Nanobody design against the addiction module toxin RelE

The target is RelE from Candidatus Roizmanbacteria, possibly one domain of it: MRTLVFTEKALKDLQKLDKLAKRRIIKTLHQFRLDDQEALPLTGSWKNWYKLRVGNYRILLTKERNNIWIVGYLRHRKEVYKKK

The starting nanobody, numbered sequentially along its chain: QLQLQESGPGLVKPSETLSLTCTVSGGSVSGKYTILSWIRQPPGKGLEWIGHIFGGEDTDYNPSLKNRVTISVDTSKNQFSLKLSSVTAADTAVYYCARWELRGGGSYSRGQGTLVTVSS

Backbone model:
């Protein structure tokens, strides 16, 4: 089981989502917390970051240590590689 | 210690409204990043999400329940509630409440569940 820690930015991103996107992202985060979903690694300037795909959105996370993960951003797929 | 306890009638007649309350102790139902949910498990079937309220204001309900669901929060009693209208035998299930606090380490808790039978 993973521990998810949300940045203030990620929490604000979540609040701004439309109803359907918010529901799907909350479900995916819950599955990831339970080890029922895997995140894909990113490369380049996003090295050591991971993504979870949820429709047109991406949850951007980084692993802090052990089973602790930082949820940093919730972005549209077209915006994933914009600056941090 | 955070605890959630479902309460309400165990037997509901068809066409009436199923009404349940979840009492939370050791944590708050209030919070901008608090998710309060209702989930059910019909006999011999998997868990079905009924709906949630996020931040005390943002409700979202399972479309398959055809707009029969209302979730509300009573902050003065530290409770949240489910009403499911126009019940049929298909609504017989074990009902669970759950709380997920996203700030401060992402605490998640689910109640023990309460059986609600819809029968004449």

Every structure and binding effect described here is predicted by computation, not measured.

What does p.Gly55Ser/p.Asp58Ser/p.Trp100Leu/p.Arg103Ser do? The nanobody's Gly55 has no steady contact, Asp58 and Arg103 form salt bridges with RelE's Lys22 and Glu8 respectively, and Trp100 in CDR3 rests against RelE's Leu4, Leu29, His30 and Arg33.

This round is predicted to diminish binding greatly, so the starting design remains the baseline. No reliable pose emerges. Losing two charge pairs and a large ring could each contribute.

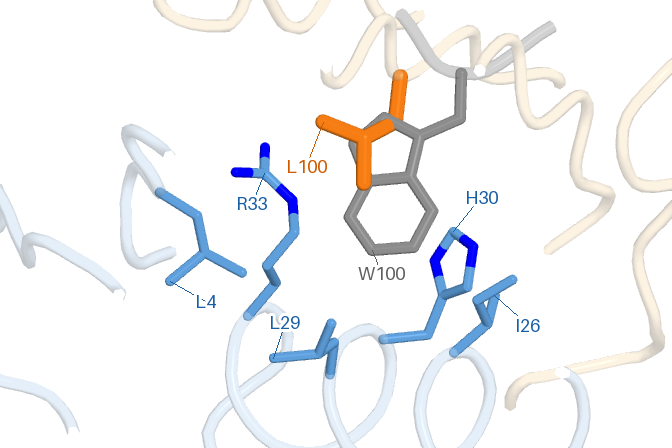
The p.Trp100Leu swap, old side chain gray and new orange, with RelE's Leu4, Ile26, Leu29, His30 and Arg33 in blue. Here and below, any dashes link polar atoms that lie close in one sampled model; some don't hold up in repeat predictions, and the text doesn't count them.

How does p.Ile35Thr/p.Asp60Gly fare? Ile35 in CDR1 touches RelE's Ile26, and Asp60 in CDR2 forms a salt bridge with RelE's Arg23.

Predicted binding diminishes sharply, and the baseline stands. Thr35 meets RelE's His30 instead, Gly60 has no lasting contact, and the nanobody's Trp49 reaches His30 as Tyr108 leaves it. Giving up a hydrophobic contact and a charge pair probably shifts the interface.

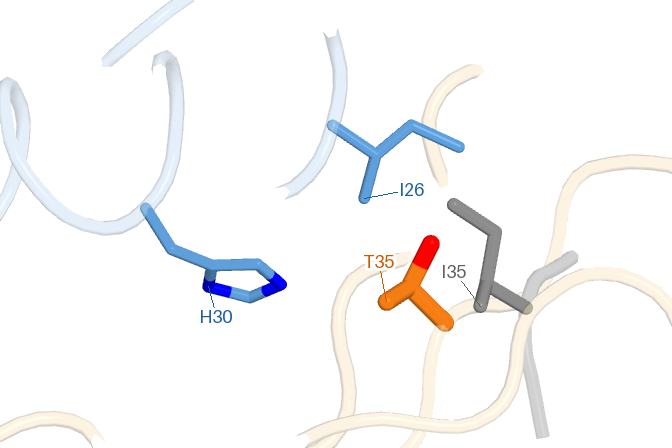
The p.Ile35Thr swap beside RelE's Ile26 and His30.

What about p.Phe54Ile/p.Asp60Trp? In CDR2, Phe54 lies against RelE's Leu14, Gln15 and Lys22, while Asp60 pairs with RelE's Arg23.

These swaps are predicted to diminish binding and are dropped. Ile54 contacts RelE's Lys22 and Ile26, and Trp60 its Arg23 and Lys27. The new packing apparently cannot replace the original ring and salt bridge.

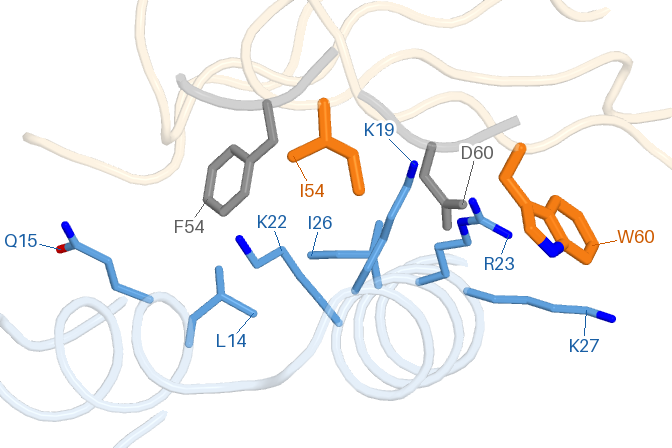
The p.Phe54Ile/p.Asp60Trp swaps with RelE's Leu14, Gln15, Lys22, Arg23, Ile26 and Lys27.

What follows from p.Ser30Asn/p.Leu36Asp/p.Asp58Ser/p.Trp100Leu? Ser30 and Leu36 in CDR1 make no steady contact, Asp58 pairs with RelE's Lys22, and Trp100 spans RelE's strand residue Leu4 and a neighboring helix.

Binding is predicted to diminish greatly, with no dependable pose, and the baseline stays. Shrinking Trp100 is again a suspect, though a charge at the probably buried position 36 could also disturb the nanobody's fold.

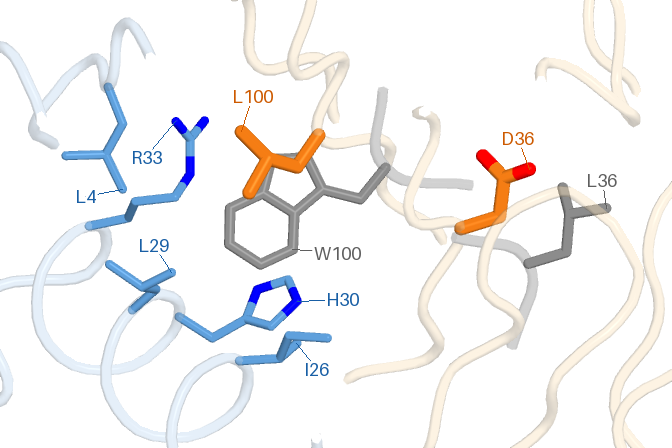
The p.Leu36Asp/p.Trp100Leu swaps with RelE's Leu4, Ile26, Leu29, His30 and Arg33.

How does CDR3 respond to p.Trp100Thr/p.Leu102Tyr? Trp100 covers RelE's Leu4, Leu29, His30 and Arg33, and Leu102 sits against RelE's Phe6 and Leu11.

The pair is predicted to diminish binding severely and is discarded. The variant cannot be placed with confidence. Threonine may be too small for its site, tyrosine too large, or both.

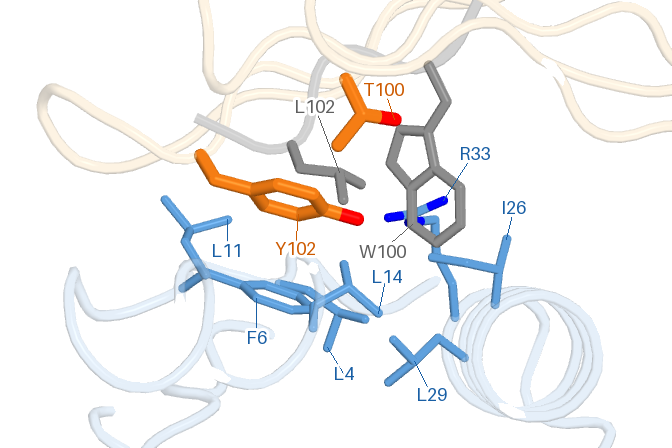
The p.Trp100Thr/p.Leu102Tyr swaps among RelE's Leu4, Phe6, Leu11, Leu29 and Arg33.

What happens with p.Tyr61Val/p.Gly106Ser? Tyr61 in CDR2 has no steady contact, and Gly106 in CDR3 only grazes RelE's Leu4.

This round is predicted to boost binding and becomes the baseline. Ser106 hydrogen-bonds to the backbone of RelE's Leu4 and leans on its Phe6, while Val61 just brushes RelE's Arg23. A small polar group engaging the strand seems the likelier cause, although the swaps are not separated.

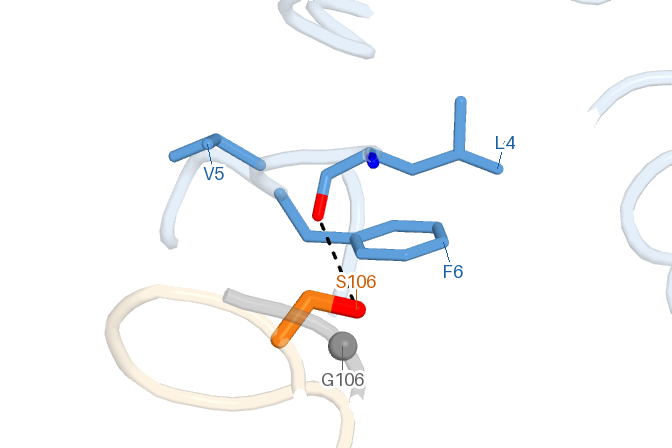
The p.Gly106Ser swap beside RelE's Leu4, Val5 and Phe6.

Where does p.Asp60Ile/p.Ser106Phe lead? The nanobody's Asp60 touches RelE's Lys19 and pairs with its Arg23, while Ser106 engages RelE's Leu4 and Phe6.

Predicted binding diminishes, so neither swap stays. Ile60 contacts RelE's Leu20 and Arg23, and Phe106 its Thr3 and Arg33. Nonpolar bulk appears a poor trade for a salt bridge and a hydrogen bond.

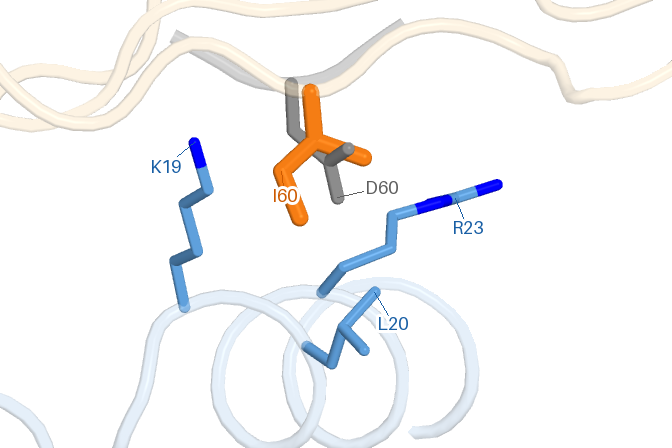
The p.Asp60Ile swap near RelE's Lys19, Leu20 and Arg23.

What comes of p.Asp58Glu/p.Ser106Arg? The nanobody's Asp58 pairs with RelE's Lys22, and Ser106 bonds to RelE's backbone at Leu4.

Binding is predicted to stay about the same, and the baseline is retained. Glu58 keeps the salt bridge and adds packing against RelE's Lys19 and Lys22. Arg106 scarcely reaches Leu4, and the nanobody's Lys32 loses its backbone hydrogen bond to RelE's Gln15. Gains and losses may cancel.

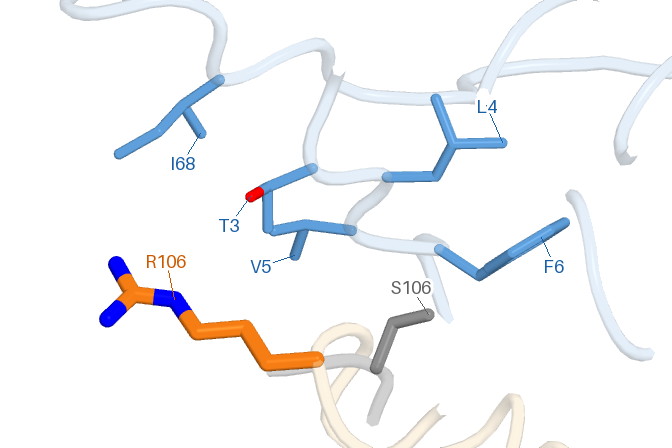
The p.Ser106Arg swap with RelE's Thr3, Leu4, Val5, Phe6 and Ile68.

What does p.Asp58Ser/p.Trp100Leu do without other swaps? Asp58 pairs with RelE's Lys22, and Trp100 currently touches RelE's Leu4, Phe6, Leu29, His30 and Arg33.

It is predicted to diminish binding greatly and is rejected. Again there is no trustworthy pose. Leucine probably cannot cover the surface that tryptophan does, though the lost salt bridge may matter too.

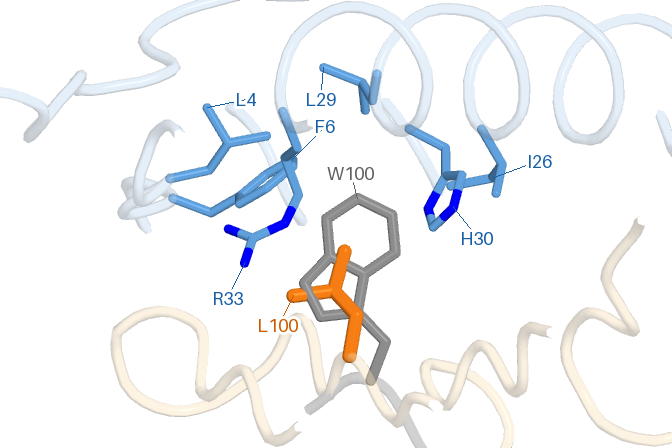
The p.Trp100Leu swap among RelE's Leu4, Phe6, Ile26, Leu29, His30 and Arg33.

How about p.Gly55Asp/p.Glu57Arg, at two CDR2 positions with no steady hold on RelE?

Together they are predicted to boost binding, and both join the baseline. Asp55 hydrogen-bonds to RelE's Gln15, which loses its bond to the backbone of the nanobody's Lys32. The carboxylate may be a better partner for that amide. Arg57 makes no lasting contact, so contacts cannot explain any part it plays.

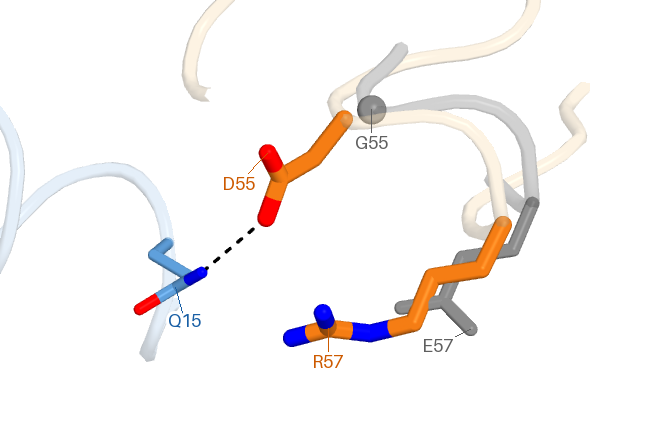
The p.Gly55Asp/p.Glu57Arg swaps with RelE's Gln15.

What is the effect of p.Ile35Leu/p.Asp58Ser/p.Val61Tyr/p.Gly105Val? Ile35 touches RelE's Ile26, and Asp58 pairs with its Lys22. Val61 skims RelE's Arg23, and Gly105 in CDR3 skims its Thr3, Leu4 and Val5.

The set is predicted to boost binding and is carried forward, restoring Tyr61. Val105 rests on RelE's Val5, and the flanking Gly104 and Ser106 gain backbone-to-backbone hydrogen bonds with RelE's Phe6 and Leu4. Valine favors an extended backbone, so strand pairing is a plausible cause, though not an isolated one. Leu35 keeps the Ile26 contact, while Ser58 and Tyr61 only graze RelE. That Ser58 is tolerated here points to p.Trp100Leu in the earlier losses.

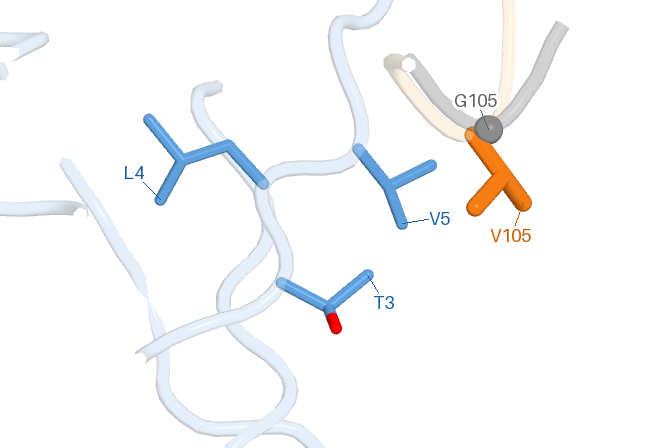
The p.Gly105Val swap beside RelE's Thr3, Leu4 and Val5.

How does p.Phe54Leu/p.Tyr108Leu turn out? Phe54 now lies against RelE's Leu14 and Lys22, and Tyr108 in CDR3 against its His30 and Arg33.

The swaps are predicted to diminish binding and are set aside. Leu54 only brushes RelE's Gln15 and Lys22, and Leu108 its His30 and Arg33. Leucine seems to lack the reach and flat face of the rings.

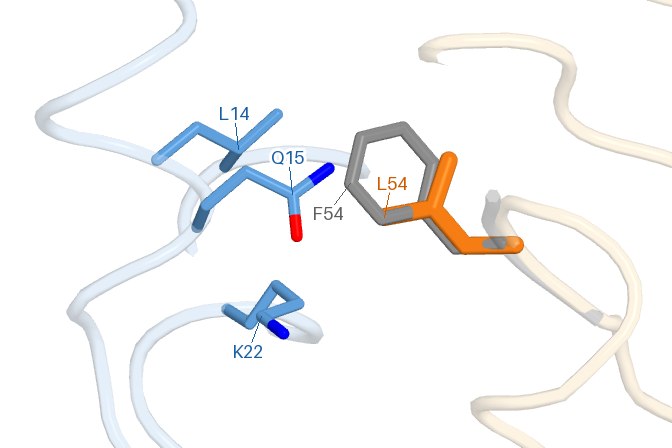
The p.Phe54Leu swap near RelE's Leu14, Gln15 and Lys22.

And p.Phe54Trp/p.Tyr61Thr? Phe54 contacts RelE's Leu14 and Lys22, while Tyr61 hardly reaches its Arg23.

Predicted binding is essentially unchanged, and the baseline holds. Trp54 keeps both contacts and adds RelE's Ile26, Thr61 remains marginal, and the nanobody's Asp55 loses its bond to RelE's Gln15. The larger ring seems to fit, with extra packing perhaps offset by that loss.

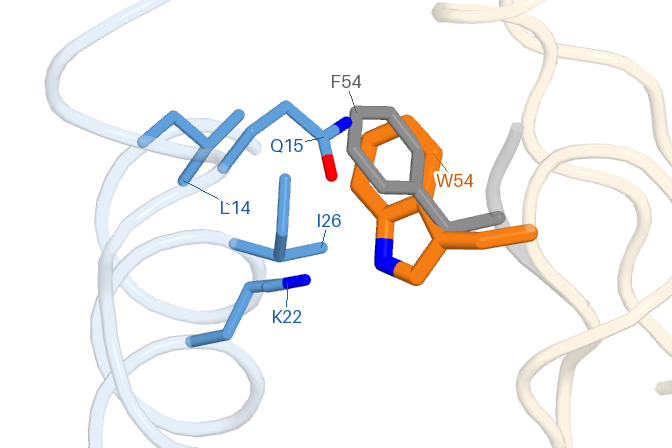
The p.Phe54Trp swap among RelE's Leu14, Gln15, Lys22 and Ile26.

What does p.Tyr61Trp/p.Tyr108Thr bring? Tyr61 grazes RelE's Arg23, and Tyr108 covers its His30 and Arg33.

Binding is predicted to diminish steeply, so both tyrosines stay. Thr108 touches and hydrogen-bonds to Arg33 but leaves His30. Trp61 has no steady contact, and the nanobody's Pro63 loses its contact with Arg23. A hydrogen bond may not repay the missing ring, and Trp61 may also unsettle its loop.

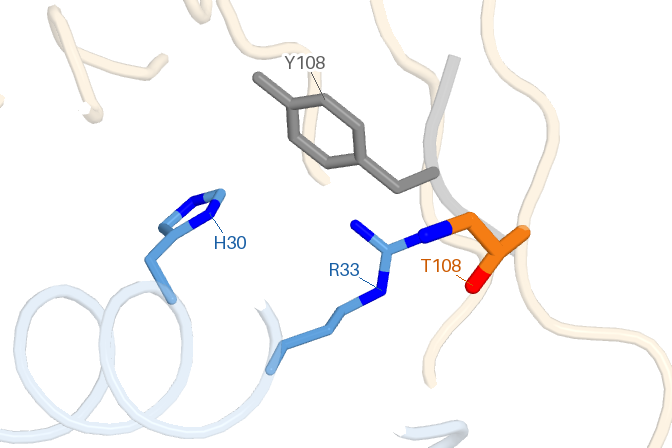
The p.Tyr108Thr swap beside RelE's His30 and Arg33.

What if the swaps are p.Asp60Glu/p.Tyr61Leu? Asp60 touches RelE's Lys19 and pairs with its Arg23, which Tyr61 only skims.

They are predicted to diminish binding greatly and are not kept. Glu60 retains the salt bridge but leaves Lys19, and Leu61 has no lasting contact. The nanobody also loses Thr59's backbone hydrogen bond to Lys19 and Arg103's salt bridge to RelE's Glu8. The longer acid may push the nanobody out of position, though Leu61 could share the blame.

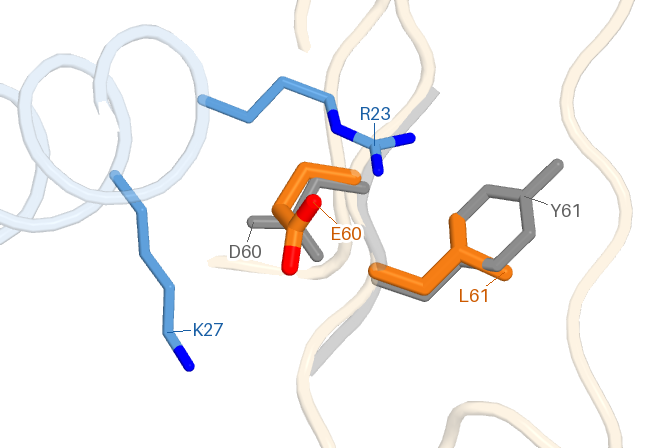
The p.Asp60Glu/p.Tyr61Leu swaps with RelE's Arg23 and Lys27, the old binder laid onto the new pose.

How does p.Trp100Val/p.Arg103Asp compare? Trp100 rests on RelE's Leu4, Leu29, His30 and Arg33, and Arg103 pairs with its Glu8.

Predicted binding diminishes sharply, with no reliable pose, and the baseline stands. Valine probably leaves much of the patch uncovered, while Asp103 may repel Glu8.

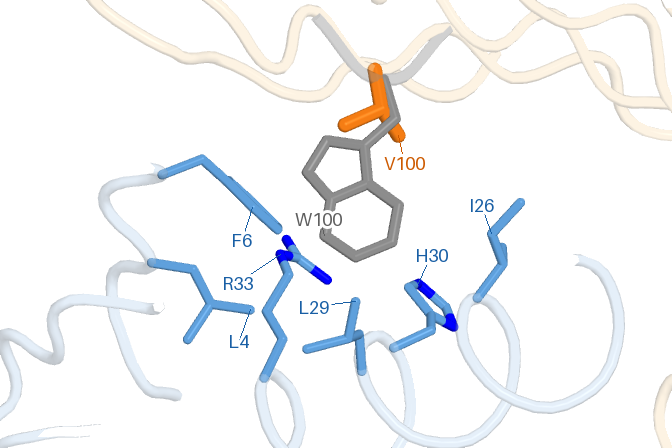
The p.Trp100Val swap with RelE's Leu4, Phe6, Leu29, His30 and Arg33, the variant laid onto the earlier design's pose.

Which design comes out best overall?

It carries p.Ile35Leu/p.Gly55Asp/p.Glu57Arg/p.Asp58Ser/p.Gly105Val/p.Gly106Ser, a combination predicted to boost binding greatly over the start, with a confidently modelled interface: QLQLQESGPGLVKPSETLSLTCTVSGGSVSGKYTLLSWIRQPPGKGLEWIGHIFDGRSTDYNPSLKNRVTISVDTSKNQFSLKLSSVTAADTAVYYCARWELRGVSSYSRGQGTLVTVSS

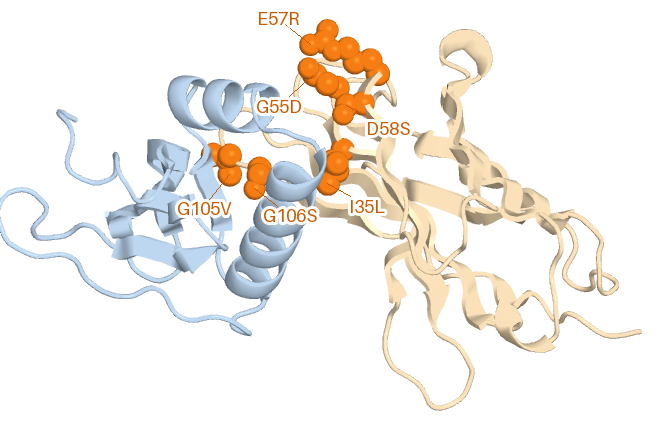
The whole final complex, with RelE pale blue, the nanobody pale orange and side chains that differ from the start as orange spheres.

What does RelE want from a binder?

Since swaps always come in groups, each position's role is an inference. The predictions most consistently favor Trp100 over RelE's Leu4, Leu29, His30 and Arg33, with aromatic Tyr108 alongside. They also favor a CDR3 that pairs with RelE's strand through Gly104, beta-branched Val105 and small, polar Ser106, while hydrophobic Leu102 covers RelE's Phe6 and Leu11 and positive Arg103 meets its Glu8.

Along RelE's helices, they favor an aromatic ring at nanobody position 54, an aliphatic residue at 35, Asp55 facing RelE's Gln15, and the short acid Asp60 facing its Arg23. The salt bridge at position 58 appears dispensable.

The predictions argue against shrinking Trp100, removing the rings at 54 and 108, or replacing Asp60, even with glutamate.